Minibinder design against a cyanobacterial DUF4258 protein

The starting design is a 70-residue helical minibinder that rests its second and third helices against a DUF4258 domain-containing protein from Cyanophyceae. Every structure and binding effect described here comes from computer prediction rather than measurement.

Target sequence: MNTHKQIQQIAATDELLDQAITLTPIRKPKDLNHLQRRQQQRAISNDMIRVAIAYGQQRSDRHGAIIYTLSDRQLKTSPYAKFTDTLRGLQVICLQDFQNLQILTTYWNFDSKRKARK

Starting binder sequence: SRREVERLLRIFEERYERRRREEGPISLQEGFRLAMRLFREELPGASEADKFYFRQEALRIIREYQRRNQ

Computed backbone of the complex, before any changes:
């Protein structure tokens, strides 16, 4: 069973993950699947996004964006500790609107992933 | 309402601090359970948006205390 599948199994029963929130991608006028394509290009699943939202260090910028970052510290005390190499450096950038959490983008912080490999 | 959620977050923080003083460090999971029990008891009819706001703020509070008071 691959690592994404193992994470999915843990995430399915993790009470800290809000399974009820809709991960609404930010729509471009002509591209409604932008988030999904970025996730595929970067090997990031919806469950990994939910992990970042629940366990990630949160900060906000002054324009309404909320940034969740998974680091070794957060992961070591979570149910995902054995997947730290897979999850570290994930950043999720989103806006919370009136009824939904909108995902602007998600990506890897490559400095964090490179340091972990050493 | 958001005002009710913010009042409840202050109550949660006070209870969280008290429990930390009395029983020592609290895991993220136990802090989250404390928060969500309080939310269910006090705001059972709140919207999903208010519930999400409460949970994310409670998690932020717990993580800040864990960083600061290790």
């Amino acid at each position: 069973m691959n690592t994404h599948k193992q994470i999915q199994q843990i995430a399915a029963t993790d009470e800290l993950l809000d399974q009820a929130i809709t991960l609404t991608p930010i729509r471009k006028p002509k591209d409604l699947n932008h988030l999904q394509r970025r996730q595929q290009q970067r090997a990031i699943s919806n469950d990994m996004i939910r992990v970042a939202i629940a366990y990630g260090q949160q900060r906000s910028d002054r324009h309404g964006a909320i940034i969740y970052t998974l680091s070794d510290r957060q992961l070591k005390t979570s149910p995902y500790a054995k997947f730290t190499d897979t999850l570290r450096g994930l950043q999720v950038i989103c806006l919370q609107d009136f009824q939904n959490l909108q995902i602007l983008t998600t990506y890897w912080n490559f400095d964090s992933k490179r340091k972990a490999r050493k | 309402s958001r005002r009710e959620v913010e009042r409840l977050l202050r109550i949660f923080e006070e209870r969280y601090e008290r429990r930390r003083r009395e029983e020592g460090p609290i895991s993220l999971q136990e802090g989250f359970r404390l928060a969500m029990r309080l939310f269910r008891e006090e705001l059972p009819g709140a919207s999903e948006a208010d519930k999400f706001y409460f949970r994310q703020e409670a998690l932020r509070i717990i993580r800040e205390y864990q960083r600061r008071n290790q």

From the binder's second helix, Leu28 and Phe32 lie against target Leu16, and Arg33 forms a salt bridge with target Glu15. The third helix runs from Ala49 and Phe52, beside the target's Gln99 and Leu101, to Arg63, which hydrogen-bonds to the target backbone at Ala54 and Gly56. Each step edits the working design, meaning the best one so far.

The first step changes glutamine 56 to leucine in the third helix, where the glutamine hydrogen-bonds to the backbone of target Ile53. With leucine in place, the binder is predicted to outbind the starting design, and this becomes the working design. Leu56 only brushes target Ile53, Tyr68 and Gln96, but other contacts shift: binder Arg2 reaches target Phe98, and binder Phe52 trades target Ile53 for Gln99 and Asn100. A nonpolar side chain may let the helix settle better on this partly hydrophobic surface.

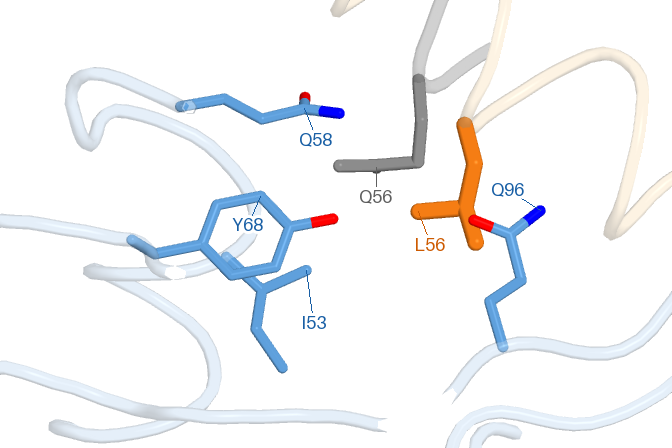
Glutamine 56 to leucine, with the old side chain in gray, the new one in orange and target Ile53, Gln58, Tyr68 and Gln96 in blue. The close-ups each come from a single predicted structure, whose polar contacts are dashed; the text goes by what most predictions agree on, which may be fewer bonds.

One turn along, arginine 60 to asparagine replaces a side chain that lies against target Gln58. The edit is likely very detrimental to binding and is dropped. No reliable bound arrangement emerges, perhaps because asparagine is too short to reach Gln58.

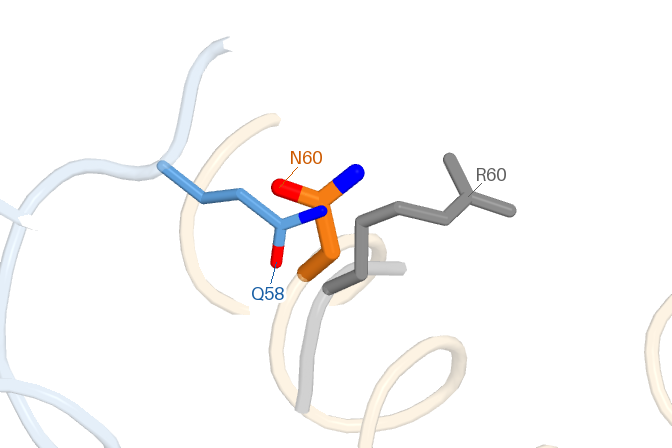
Arginine 60 to asparagine beside target Gln58.

Arginine 2 to glutamate reverses a charge in the first helix, where the arginine rests on target Phe98. The predicted effect is unfavorable, and arginine stays. The variant cannot be placed on the target with confidence. An aromatic ring face generally suits a positive neighbor better than a negative one, which may contribute.

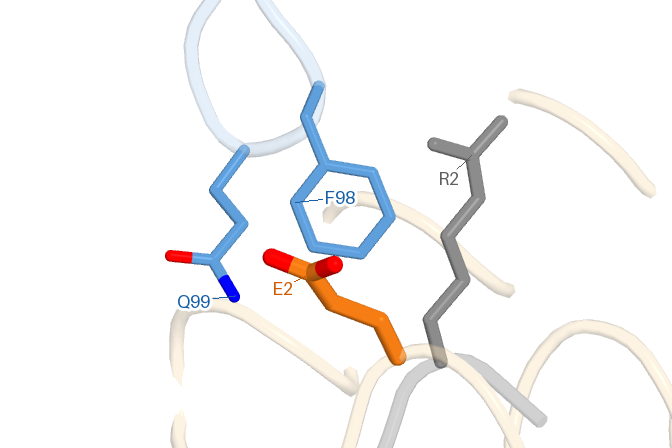
Arginine 2 to glutamate near target Phe98 and Gln99.

Glutamate 64 to aspartate shortens a third-helix residue that has no persistent contact with the target. It is likely a wash and is not carried forward. Asp64 also stays clear of the target, and a new contact between binder Gln70 and target Arg73 brings no evident benefit.

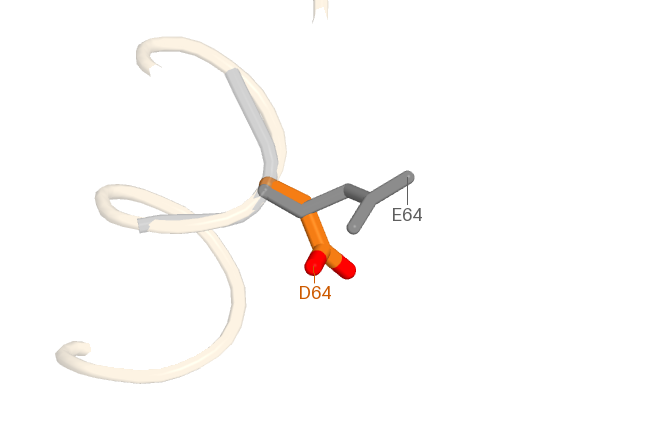
Glutamate 64 to aspartate, with no target residue close enough to draw.

In the second helix, leucine 28 to isoleucine alters a residue nestled against target Leu16 and Tyr55. This binder is predicted to fall far short of the working design, so leucine remains. Its placement on the target becomes uncertain. The two side chains are equal in size, so shape is the probable cause: isoleucine branches next to the backbone, which may fit both the helix and this patch less well.

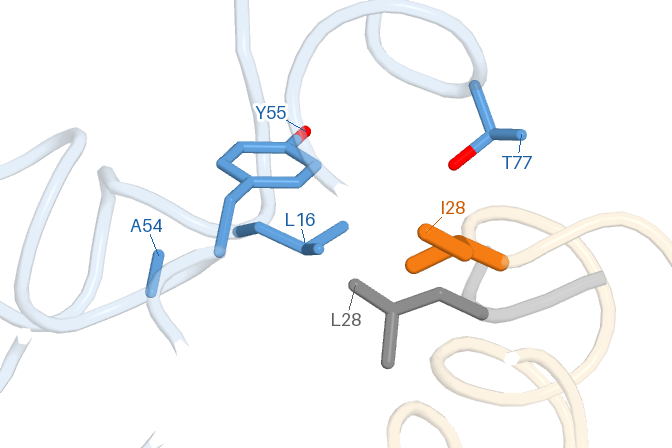
Leucine 28 to isoleucine among target Leu16, Ala54, Tyr55 and Thr77.

Alanine 49 to isoleucine enlarges a third-helix residue that touches target Gln99. Introducing it sharply lowers predicted affinity, and alanine is kept. No convincing complex forms, which suggests that the helix passes too close to this target loop for a bulky, branched side chain.

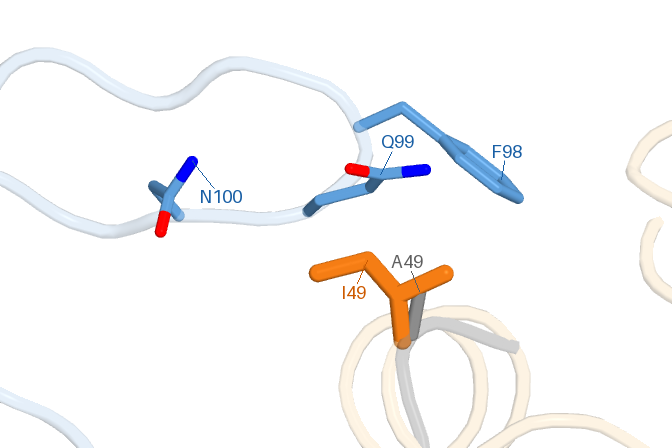
Alanine 49 to isoleucine, laid onto the earlier design's pose, near target Phe98, Gln99 and Asn100.

The next step is arginine 63 to glutamine. In the working design, this arginine hydrogen-bonds to target Gln58 and to the backbone of Ile53 and Ala54. With glutamine in place, the binder appears to bind far less well, and the edit is discarded. The model finds no dependable binding position. Glutamine can donate hydrogen bonds, but it is shorter and lacks the positive charge that backbone carbonyls tend to attract.

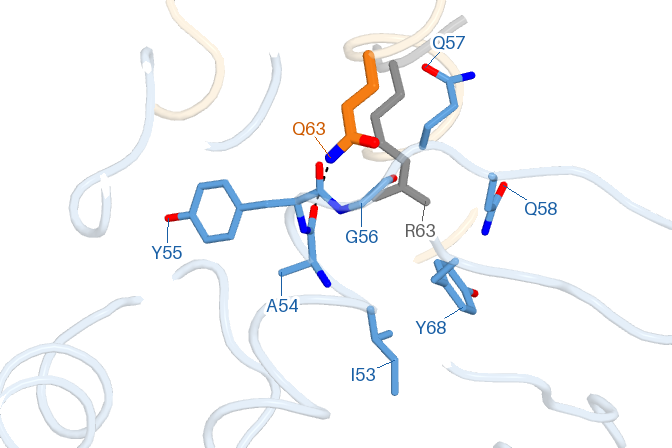
Arginine 63 to glutamine beside target Ile53 through Gln58 and Tyr68.

Aspartate 50 to glutamate lengthens a third-helix residue that only grazes target Phe98. The edit is likely beneficial for binding and joins the working design. Glu50 now lies properly against Phe98. The charge is unchanged, so the gain plausibly comes from the extra methylene's reach, and perhaps from glutamate's greater preference for helices.

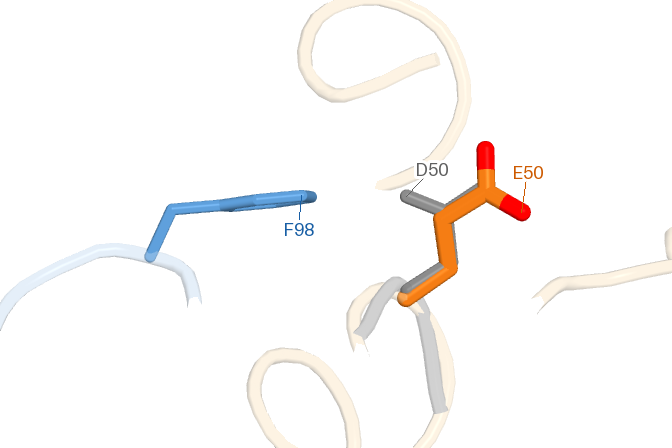
Aspartate 50 to glutamate beside target Phe98.

Arginine 2 to glutamate is now tried alongside Glu50, with the arginine still resting on target Phe98. The computed effect is unfavorable, so Arg2 stays. This time the complex holds together and Glu2 touches Phe98, so lost contact does not explain the result. Charge may, especially with binder Glu50 against the same ring.

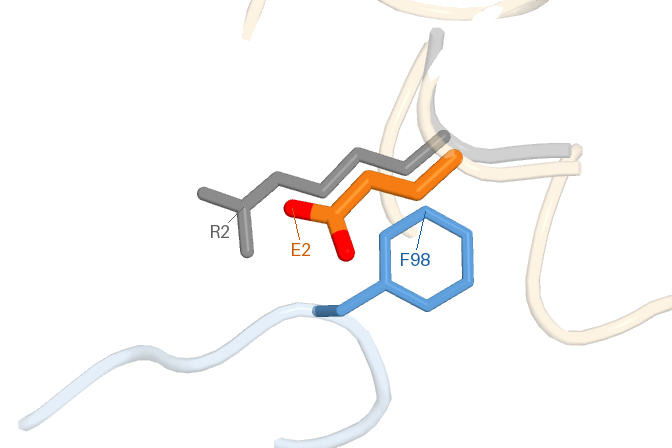
Arginine 2 to glutamate beside target Phe98.

Phenylalanine 52 to tyrosine adds a hydroxyl to a third-helix ring enclosed by target Ile21 and the stretch from Phe98 to Leu101. It is likely a major setback and is left out. The binder no longer has a well-defined place on the target. The pocket may offer neither room nor a hydrogen-bond partner for the hydroxyl.

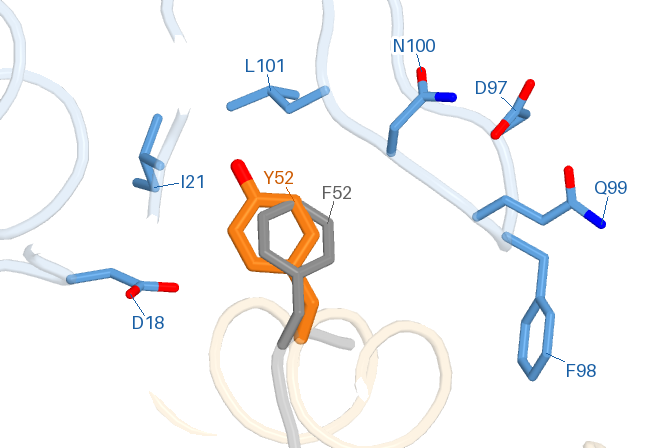
Phenylalanine 52 to tyrosine among target Asp18, Ile21 and Asp97 through Leu101.

Phenylalanine 32 to leucine removes the second-helix ring that covers target Glu15 and Leu16. The resulting binder is expected to bind much more weakly than the working design, which keeps its phenylalanine. No trustworthy complex is obtained. Hydrophobicity alone seems insufficient here, and a broad, flat side chain may be needed.

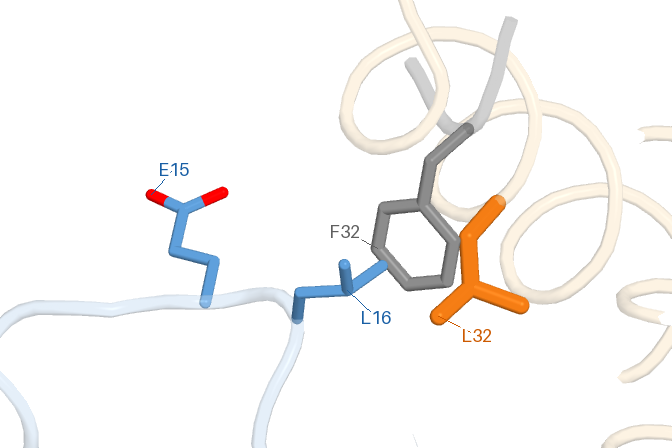
Phenylalanine 32 to leucine against target Glu15 and Leu16.

Arginine 63 to lysine swaps one positive side chain for another. In the current working design, the arginine only skims target Tyr55, Gly56 and Gln57. Introducing lysine greatly raises predicted affinity, and the edit is carried forward. Lys63 hydrogen-bonds to the target backbone at Ile53, Ala54 and Gly56 and to Gln58, while lying against Tyr55, Gly56 and Gln58. Binder Gln29 also gains a hydrogen bond to the backbone of target Thr77. Lysine's compact ammonium tip probably fits this cluster of carbonyls better than arginine's wide, flat end, while supplying the charge and reach that glutamine lacks.

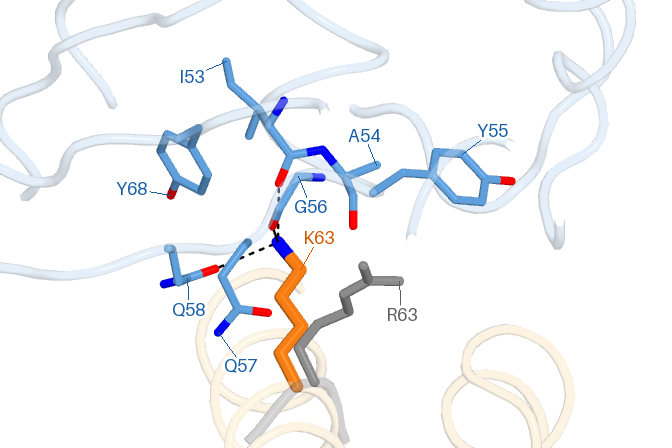
Arginine 63 to lysine beside target Ile53 through Gln58 and Tyr68.

Phenylalanine 32 to histidine puts a smaller, more polar ring at the position covering target Glu15 and Leu16. With it in place, the binder appears to underperform the working design, and the edit is not adopted. His32 keeps both contacts, but binder Ala49 loses target Phe98, and binder Phe52 loses Phe98 and Gln99. Together with the leucine result, this suggests that a flat ring helps seat the binder and that a larger, nonpolar one does so better.

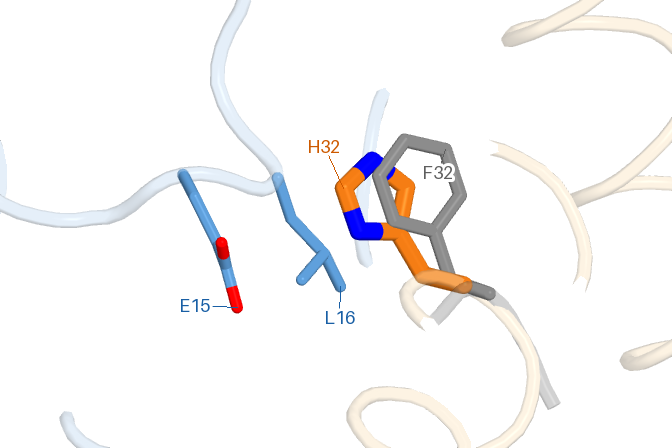
Phenylalanine 32 to histidine against target Glu15 and Leu16.

Arginine 55 to phenylalanine replaces a third-helix residue that forms a salt bridge with target Asp18 and hydrogen-bonds to the backbone of Glu15, Leu16 and Leu17. The edit is likely highly detrimental to binding, so arginine is retained. Phe55 touches target Ala20 instead. Binder Gln29 loses its bond to target Thr77, and binder Ala49 and Phe52 come away from target Phe98. The ring offers neither charge nor hydrogen-bond donors to this acidic loop, which probably explains the loss.

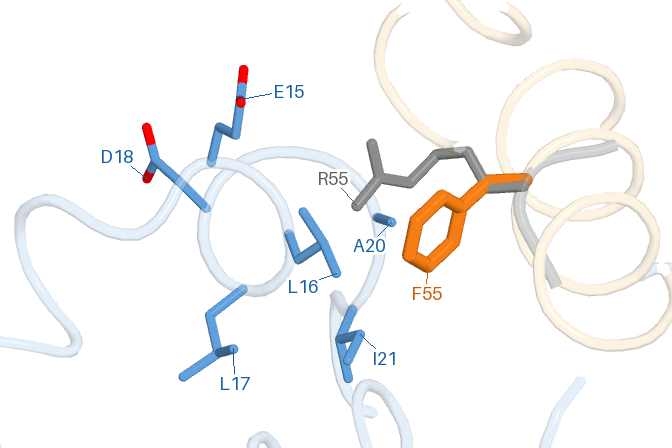
Arginine 55 to phenylalanine beside target Glu15 through Asp18, Ala20 and Ile21.

Arginine 2 to lysine keeps the positive charge on the residue touching target Phe98. It has essentially no predicted effect, and the working design is unchanged. Lys2 rests on the same ring. Given the glutamate results, charge seems to matter more here than the shape of the tip.

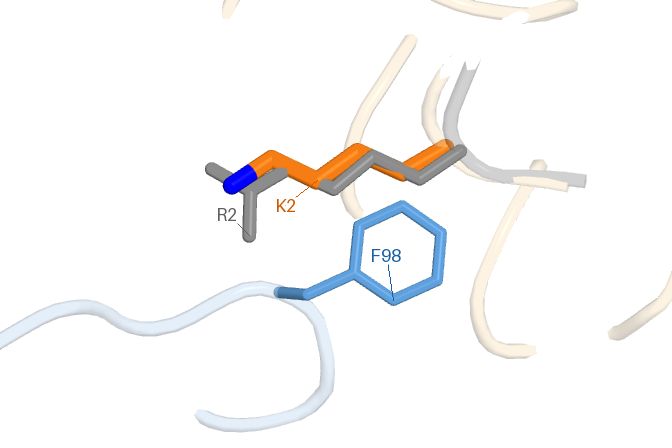
Arginine 2 to lysine beside target Phe98.

Lysine 63 to tyrosine replaces the residue bonded to target Gln58 and the backbone of Ile53, Ala54 and Gly56. It is likely a severe setback, and lysine stays. The bound arrangement becomes unreliable, presumably because a rigid, uncharged ring cannot reproduce the ammonium group's hydrogen bonds.

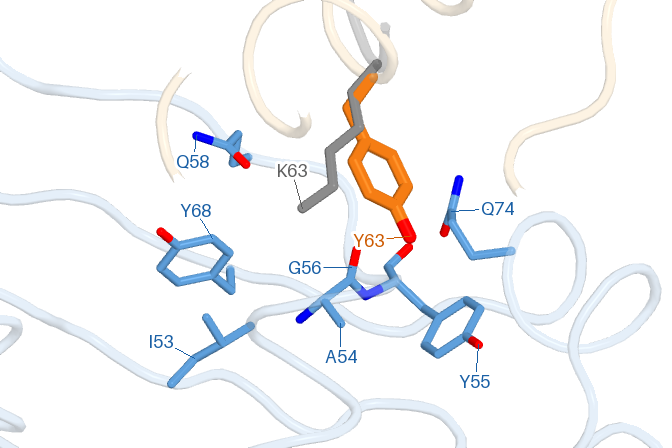
Lysine 63 to tyrosine, laid onto the earlier design's pose, near target Ile53 through Gly56, Gln58, Tyr68 and Gln74.

The best design overall carries glutamine 56 to leucine, aspartate 50 to glutamate and arginine 63 to lysine. It is predicted to bind far better than the starting design, with a confidently modelled interface.

Final binder sequence: SRREVERLLRIFEERYERRRREEGPISLQEGFRLAMRLFREELPGASEAEKFYFRLEALRIIKEYQRRNQ

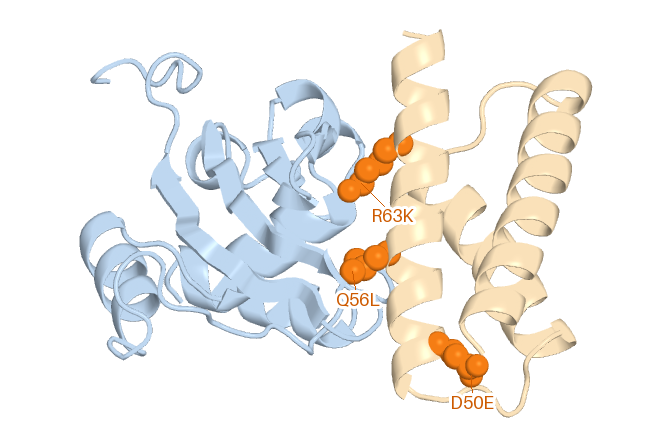
The whole final complex, with the target in pale blue, the binder in pale orange and the side chains that differ from the start as orange spheres.

Against this target, the predictions favor positively charged hydrogen-bond donors aimed at exposed backbone: lysine at binder position 63 for the target's Ile53 to Gly56 stretch, and arginine at 55 for its Glu15 to Asp18 loop. They also favor closely fitted nonpolar side chains, with binder Leu28 and Phe32 on target Leu16, and binder Phe52 and Leu56 against target Leu101. Around target Phe98, the binder does best with a small residue at 49, glutamate at 50, and arginine or lysine at 2. Binder position 60 appears to need arginine's reach to target Gln58, while 64 accepts either acidic residue.

The changes to avoid, by these predictions, are a loss of positive charge at binder positions 55, 60 or 63, a negative charge at 2, isoleucine at 28 or 49, a hydroxyl on the ring at 52, and a smaller side chain at 32.